Editing a nanobody against a Bacillus response regulator

The target was a DNA-binding response regulator from the Bacillus cereus group.

Target sequence: MKRSILIIEDDLDVQEYIKEILILKHYQVDAANDGVEGIIQFQKQQYDLVLLDIDLPNLDGYNICKVIRSQSNVPIIMVTALNSENDELKAFQVGIDDYIVKPFSFEILLKRVEAVLRRVNTNLPYKLIQFEEISLNPDSFVVYINGEKKKLTTKEFEMLYIFLKNPGRVLSREFLLNEVWGLDYYGDSRVIDAYVKKLRKKLNIPYIKTVTGIGYKIDSASEV

Starting nanobody: QVQLVESGGGLVQAGGSLRLSCAASGNLNRINLVGWYRQTPGSQRELVATILLRRDSSAGNTNYVDSVKGRFTISGDNAKNTVYLQMSSLKPEDTAVYYCNLFDIDDNAPEPDVYWGQGTQVTVSS

Predicted structure:
Amino acid sequence: MKRSILIIEDDLDVQEYIKEILILKHYQVDAANDGVEGIIQFQKQQYDLVLLDIDLPNLDGYNICKVIRSQSNVPIIMVTALNSENDELKAFQVGIDDYIVKPFSFEILLKRVEAVLRRVNTNLPYKLIQFEEISLNPDSFVVYINGEKKKLTTKEFEMLYIFLKNPGRVLSREFLLNEVWGLDYYGDSRVIDAYVKKLRKKLNIPYIKTVTGIGYKIDSASEV
Amino acid sequence: QVQLVESGGGLVQAGGSLRLSCAASGNLNRINLVGWYRQTPGSQRELVATILLRRDSSAGNTNYVDSVKGRFTISGDNAKNTVYLQMSSLKPEDTAVYYCNLFDIDDNAPEPDVYWGQGTQVTVSS
């Protein structure tokens, strides 16, 4: 089935450039010229990816992302002229999956889009991963706690998956960043702290432990 | 803590008008995205109209779905923390329960606070 992508971008030249490239690669593409229009379009149908400009009139991309995240775990890639380390950290704190700085080549855009969508489509043979009350299905990207389905974003799910594949092992922030965002991501490793906080809140379990100065691990709760 | 109260629904003949109100109680942040949604039995809620309100701005940005453009008008009153949906030229297909939704956005928080009202019935007779 065709993957569907929503572009939220007020610069019509940039919007059309992105749209035509993605259509040539057989994506279904819808576009919105401002953030509120983007939220409306997002609510009309399901999308596999949102491309979101930060510099939007009326409601900026950070706030659009917050609104979308209150309703959905759809992958979000931010596309922006802003390139400071603080801007990038702020974007990941609101729950984006990747960050692209303008100007960009269409090859970079396509590579990032394909990478994010490939993570959703990775079909391993079915095997349920179980740890205490956690049940994770890597084929369907679904997590259960005591049989109750929990909604995670793609990045949150991938991070939990990495923890569950490495029970008891202390994973550094750099290791987690490389495994979840890939080796060509140069962003701030402190984004890992934000995602661990989101996982703890959403799952409400005590197993993701901080190892001060080193990283994080998933381990049984019975003793320190 | 914010609570939303809808009012203004009722029974009206086709071609008539109604004005829905959504009043918010409590302390709101500077940016509020307010939407009216409607739902018929057996269907999911659908968006009708939105308004983006800023306490430091004189005008709200509005958006409408195609089926209500030109017939419905969304507006806000920041002093009363109230959003209105003026519905004109009502049709039987506008019959639904109408819900108010508020995203109360804090620039310094990673997530908005999200609120829903209890809904108000609009019935348009043919």

The site lay mainly on the target's helices, around Val36 to Gln43 and Asn63 to Gln71, and on the loop holding Asn58 and Leu59. Numbering ran sequentially along each chain, not by an antibody scheme. Every structure and every effect on binding was computed, not measured. The starting nanobody had no dependable pose and served as the initial running best.

1. With p.Arg30Ser in CDR1, the binder's predicted hold on the target tightened. A definite pose emerged, but Ser30 made no lasting contact, so the contacts did not explain the gain. Shedding a long, charged side chain may have helped indirectly. The edit was kept.

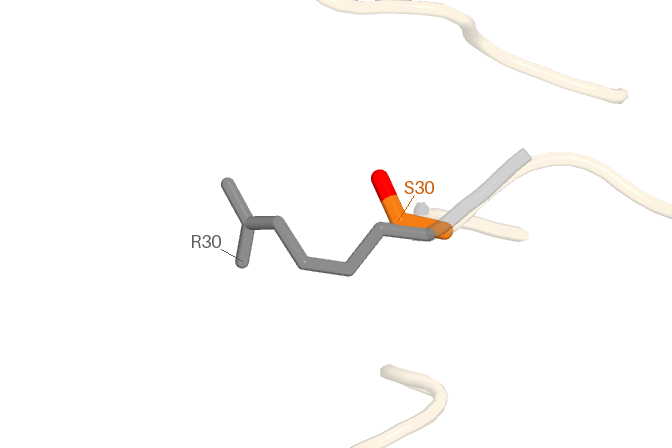
The p.Arg30Ser edit, with the old side chain gray, the new one orange, and no target residue (blue in these close-ups) near enough to draw. In every panel, a dashed line is a polar contact in that particular model; the text follows the consensus of the predictions, so the two can differ.

2. The thing to know about p.Ile105Tyr/p.Asp107Ser in CDR3 was that it greatly weakened the predicted interaction. Ile105 had rested on target Asn63 and Val67, while Asp107 had hydrogen-bonded to Asn63 and, through backbone, to Lys66. No reliable pose remained. Either the bulky ring or the lost carboxylate could have been responsible, and both edits were dropped.

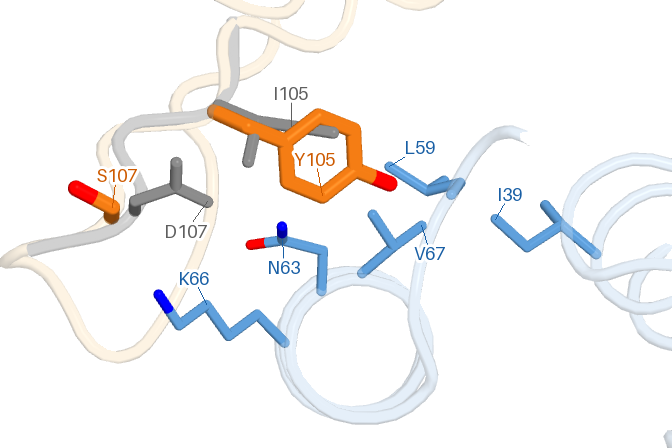
The p.Ile105Tyr/p.Asp107Ser variant laid onto the earlier pose, beside target Asn63, Lys66 and Val67.

3. The computed outcome of p.Ile31Leu/p.Asp107Gly for target engagement was a large loss. Ile31, in CDR1, had only grazed target Leu59 and Asn63. Glycine at 107 removed a hydrogen-bonding side chain and perhaps loosened CDR3, though its effect was not isolated. The pose became uncertain, and the pair was discarded.

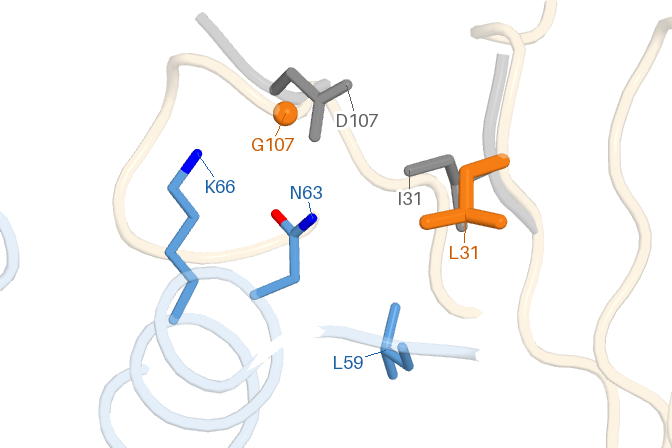
The p.Ile31Leu/p.Asp107Gly variant laid onto the earlier pose, near target Leu59, Asn63 and Lys66.

4. Compared with the running best, the binder carrying p.Ile31Glu/p.Phe103Asp showed a steep loss of predicted affinity. Phe103, in CDR3, had lain against target Val67 and Gln71. Both edits put acids in place of hydrophobic side chains, and burying charge is usually costly. No convincing pose survived, and neither edit was kept.

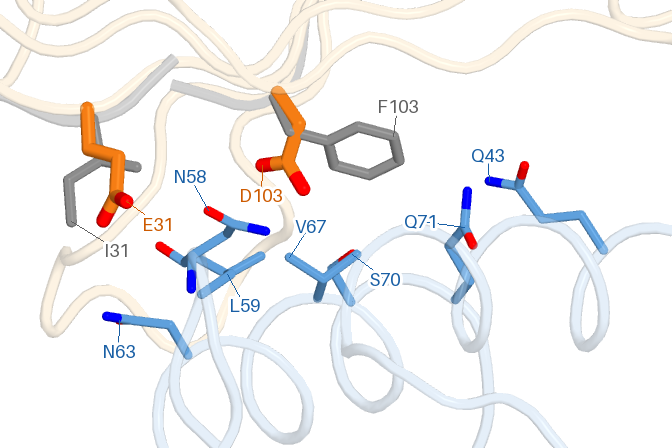
The p.Ile31Glu/p.Phe103Asp variant laid onto the earlier pose, with target Leu59, Val67 and Gln71.

5. With p.Arg54Phe/p.Asp107Pro, the modelled hold loosened sharply. Arg54, in CDR2, had hydrogen-bonded to the backbone of target Asn58, which a phenyl ring cannot do. Proline at 107 lacked both a carboxylate and a backbone NH. Either change might have cost the binder its settled pose, and both were rejected.

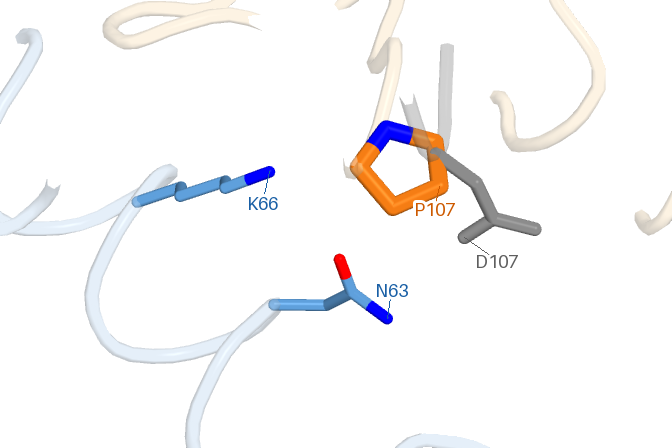
Position 107 after p.Asp107Pro, with target Asn63 and Lys66.

6. The pair p.Asp107Trp/p.Pro112Ser greatly weakened the predicted interaction. Pro112, in CDR3, had nestled against target Lys66, Val67 and Ser70. Serine offered less nonpolar surface there, while tryptophan replaced a small hydrogen-bonding acid with bulk. No trustworthy pose remained to show which mattered, and the running best stood.

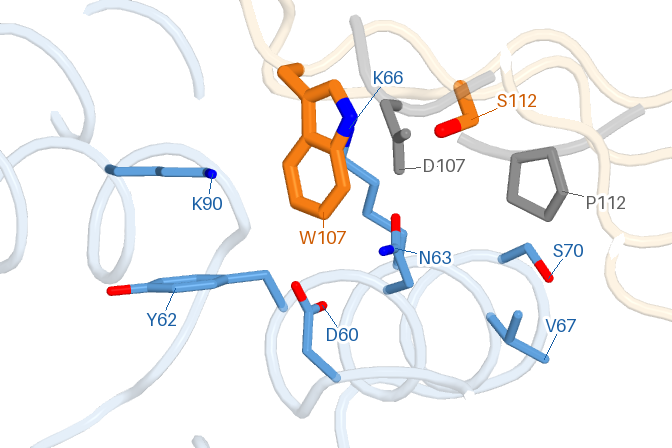
The p.Asp107Trp/p.Pro112Ser edits, near target Asn63, Lys66, Val67 and Ser70.

7. The predicted outcome of p.Thr50Tyr/p.Pro112Ala was an improvement. Tyr50, in CDR2, met target Ile40 as threonine had. Ala112 stayed on Val67 and formed a backbone-to-backbone hydrogen bond with Lys66, possibly helped by the removal of proline's ring. Binder Glu111 reached target Arg69, while Asp107 lost its bond to Asn63. Both edits went forward, with neither earning sole credit.

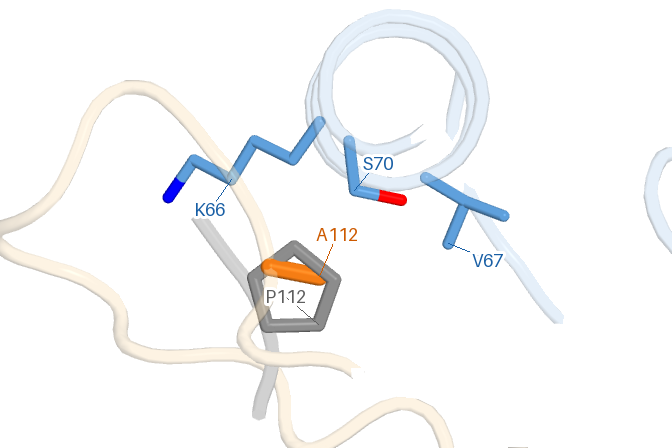
Position 112 after p.Pro112Ala, with target Lys66, Val67 and Ser70.

8. Against the running best, the binder carrying p.Phe103Leu showed lower predicted affinity. Leucine kept target Val67 and touched Ile39, but no longer reached Gln71. Binder Leu33 and Leu52 left target Ile39 and Leu59, respectively, although other contacts appeared, including Asp107's bond to Asn63. The broad ring apparently filled this spot better, and Phe103 stayed.

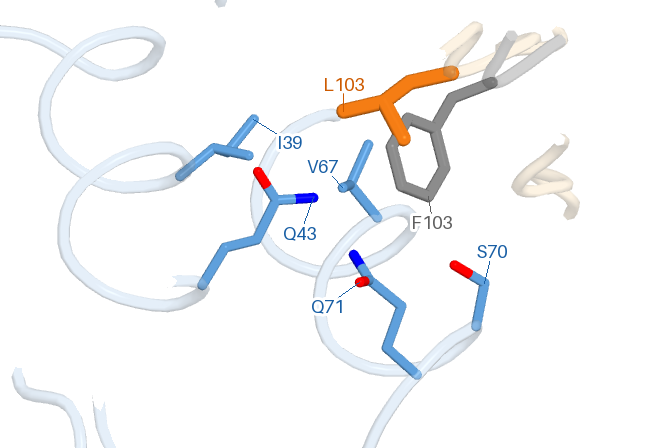
The p.Phe103Leu edit, among target Ile39, Val67 and Gln71.

9. With p.Leu52Ile/p.Glu111Asp, the predicted hold was essentially unchanged. In CDR2, isoleucine covered target Asn58 and Leu59 as leucine had, and the shorter acid in CDR3 still met Arg69. Binder Leu33 lost touch with target Ile39. These conservative swaps seemed tolerated but were not adopted.

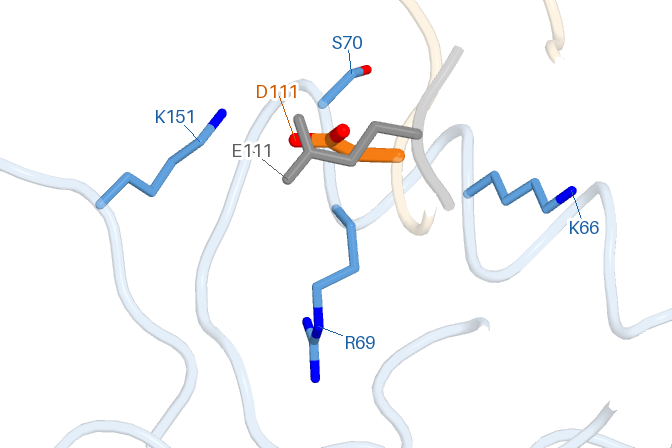
Position 111 after p.Glu111Asp, near target Lys66, Arg69 and Ser70.

10. The thing to know about p.Asn29Arg/p.Ala109Thr was that it strengthened the modelled interaction. Position 29, in CDR1, made no stable contact before or after, and Thr109, in CDR3, retained alanine's backbone hydrogen bond to target Lys66. Binder Asp107 regained Asn63, despite nearing the like-charged target Asp60. Ala112 traded its Lys66 hydrogen bond for packing, and Glu111 left Arg69. The benefit was presumably indirect, and both edits were retained.

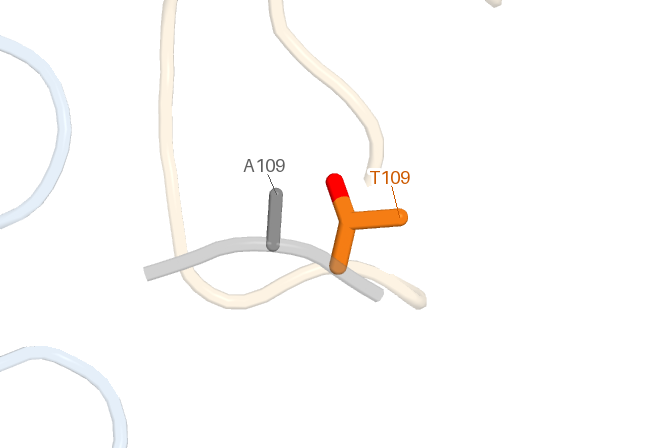
Position 109 after p.Ala109Thr, with no target residue close enough to draw.

11. The outcome of p.Ala112Asp for predicted engagement was a large loss. Alanine had fitted against target Lys66 and Val67; with aspartate, no reliable pose was found. Despite the nearby lysine, a carboxylate probably suited this close, partly nonpolar contact poorly. Ala112 remained.

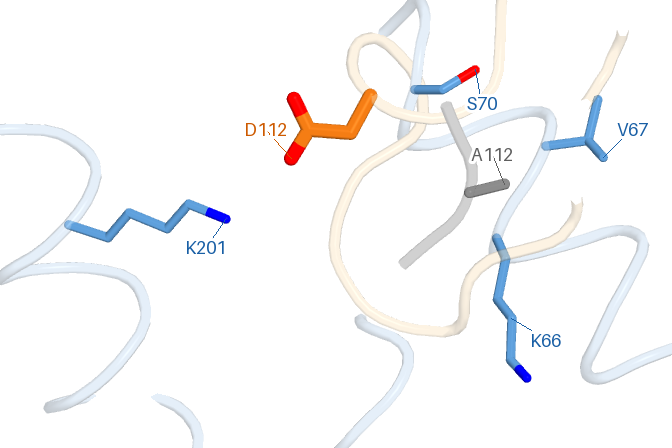
The p.Ala112Asp variant laid onto the earlier pose, beside target Lys66, Val67 and Ser70.

12. Relative to the running best, the binder carrying p.Phe103Gly showed a loss of computed affinity. Glycine replaced the ring's packing on target Val67 and Gln71 with no consistent contact. Binder Ile31 settled on target Leu59 and Asp107 moved away from Asp60, but this apparently could not make up for the missing ring. The edit was dropped.

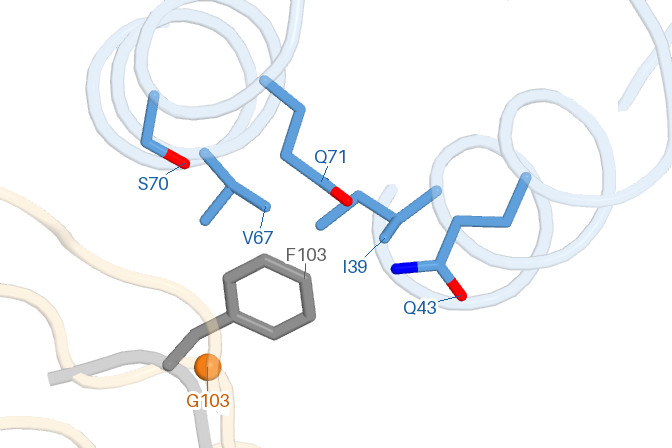
The p.Phe103Gly edit, with target Ile39, Val67 and Gln71.

13. With p.Ile105Leu/p.Asp106Lys in CDR3, the expected hold loosened greatly. Leu105 kept target Asn63 and Val67 but lost Leu59. Lys106 preserved the backbone bond to target Lys66, while binder Asp107 lost its bonds to both Asn63 and Lys66. Altered branching or a positive charge near that lysine may have displaced the loop. Neither edit was kept.

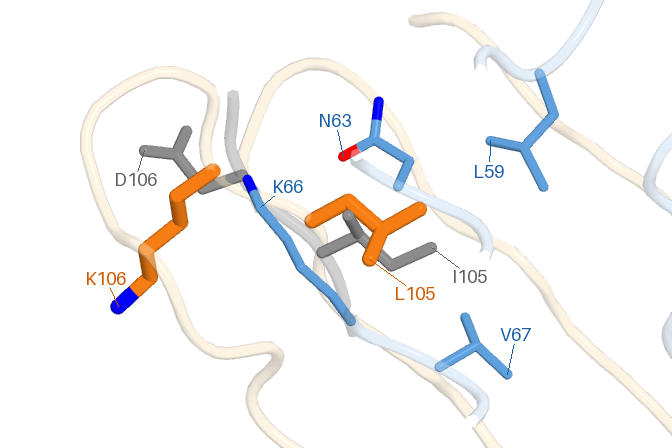
The p.Ile105Leu/p.Asp106Lys edits, against target Leu59, Asn63, Lys66 and Val67.

14. The pair p.Glu111Gln/p.Asp113Tyr, in CDR3, strengthened the predicted interaction. Glu111 had by then formed a salt bridge with target Lys201, whereas glutamine merely brushed Lys66 and Lys201. Tyr113 skimmed target Ser70, where aspartate had made no regular contact. Such light touches hardly explained the gain, though removing negative charge may have helped. This became the running best.

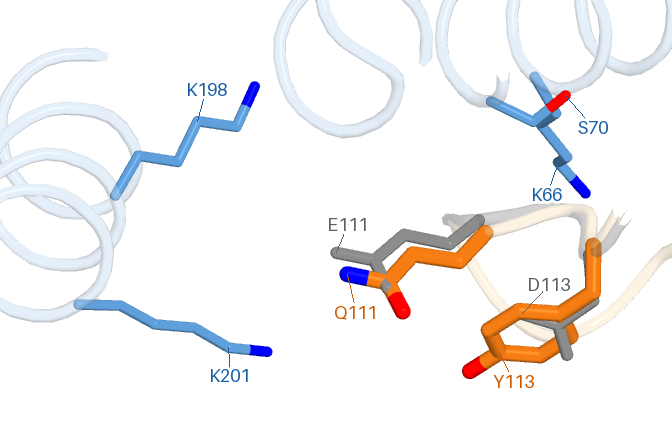
The p.Glu111Gln/p.Asp113Tyr edits, near target Lys66, Ser70 and Lys201.

15. The computed outcome of p.Ala112Gly/p.Tyr113Phe was a large loss. Gly112 gave up alanine's packing on target Lys66 and Val67, only grazing Lys66 and Ser70, and binder Asp107 lost its backbone bond to Lys66. Phe113 brushed Ser70 as tyrosine had. The missing methyl seemed the likelier cause, though it was not isolated. Both edits were discarded.

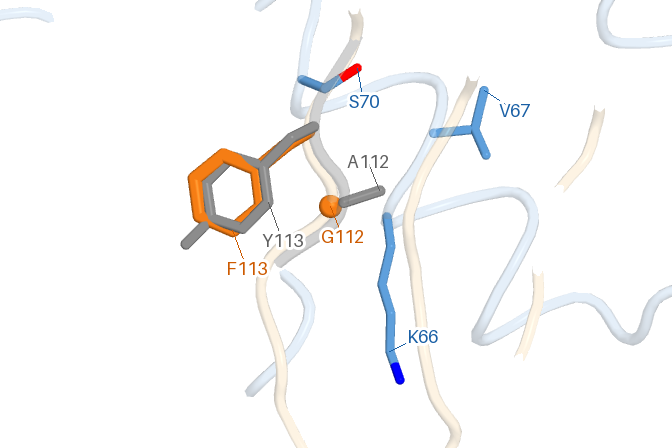
The p.Ala112Gly/p.Tyr113Phe edits, with target Lys66, Val67 and Ser70.

16. In comparison to the running best, the binder carrying p.Arg54Gln/p.Tyr113Leu showed reduced predicted affinity. Gln54 preserved the hydrogen bond to the backbone of target Asn58, and Leu113 lost only a faint touch on Ser70. The contacts explained little; arginine's charge or tyrosine's ring might have mattered. The pair was set aside.

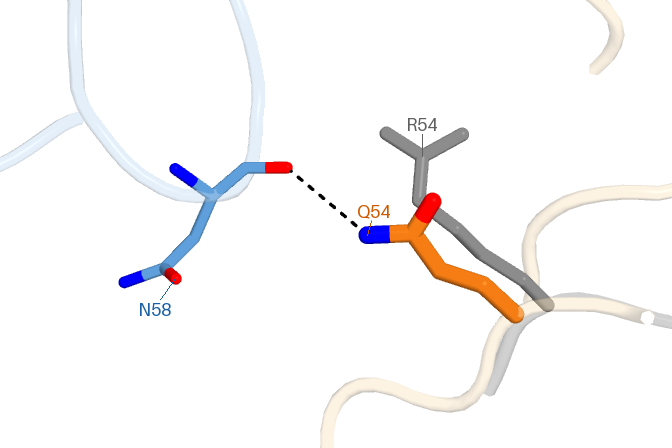
Position 54 after p.Arg54Gln, beside target Asn58.

The overall best came from step 14 and carried p.Asn29Arg/p.Arg30Ser/p.Thr50Tyr/p.Ala109Thr/p.Glu111Gln/p.Pro112Ala/p.Asp113Tyr. It had a confidently modelled interface and was predicted to bind far better than the start.

Final sequence: QVQLVESGGGLVQAGGSLRLSCAASGNLRSINLVGWYRQTPGSQRELVAYILLRRDSSAGNTNYVDSVKGRFTISGDNAKNTVYLQMSSLKPEDTAVYYCNLFDIDDNTPQAYVYWGQGTQVTVSS

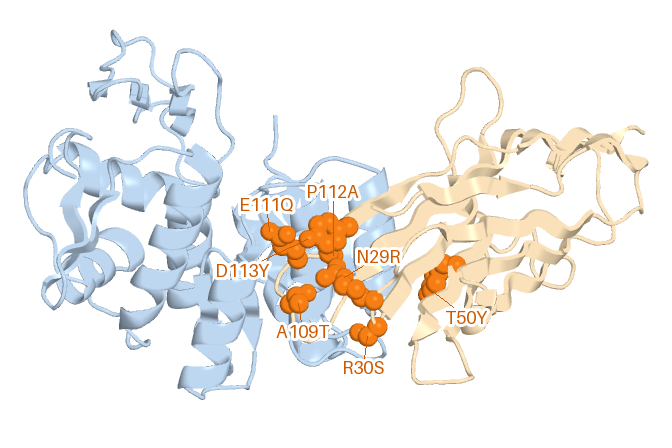
The final complex, with the target pale blue, the binder pale orange and side chains that differ from the start as orange spheres.

What did this target want? The predictions favored nonpolar cover for its helices and the adjoining loop. Binder Phe103 lay across target Ile39, Gln43, Val67 and Gln71, and its ring outperformed leucine and glycine in single edits. Ile105 covered target Leu59, Asn63 and Val67, and small, nonpolar Ala112 fitted against Lys66 and Val67. Binder Leu33, Leu47 and Tyr50 shared the patch formed by target Val36, Ile39 and Ile40, while Leu52 met Leu59 and Pro110 met Val94.

Polar contacts completed the favored interface. Binder Asp106, Asp107 and Thr109 made backbone hydrogen bonds to target Lys66, and Asp107 also bonded to Asn63. Binder Arg54 and Asn61 engaged target Asn58, and Tyr37 engaged Gln43. The salt bridge to target Lys201 appeared dispensable.

The predictions argued most directly against shrinking binder Phe103 or placing an acid at 112. They also favored leaving Ile105 and Asp107 alone, with the caveat that every unsuccessful replacement there came with a second edit.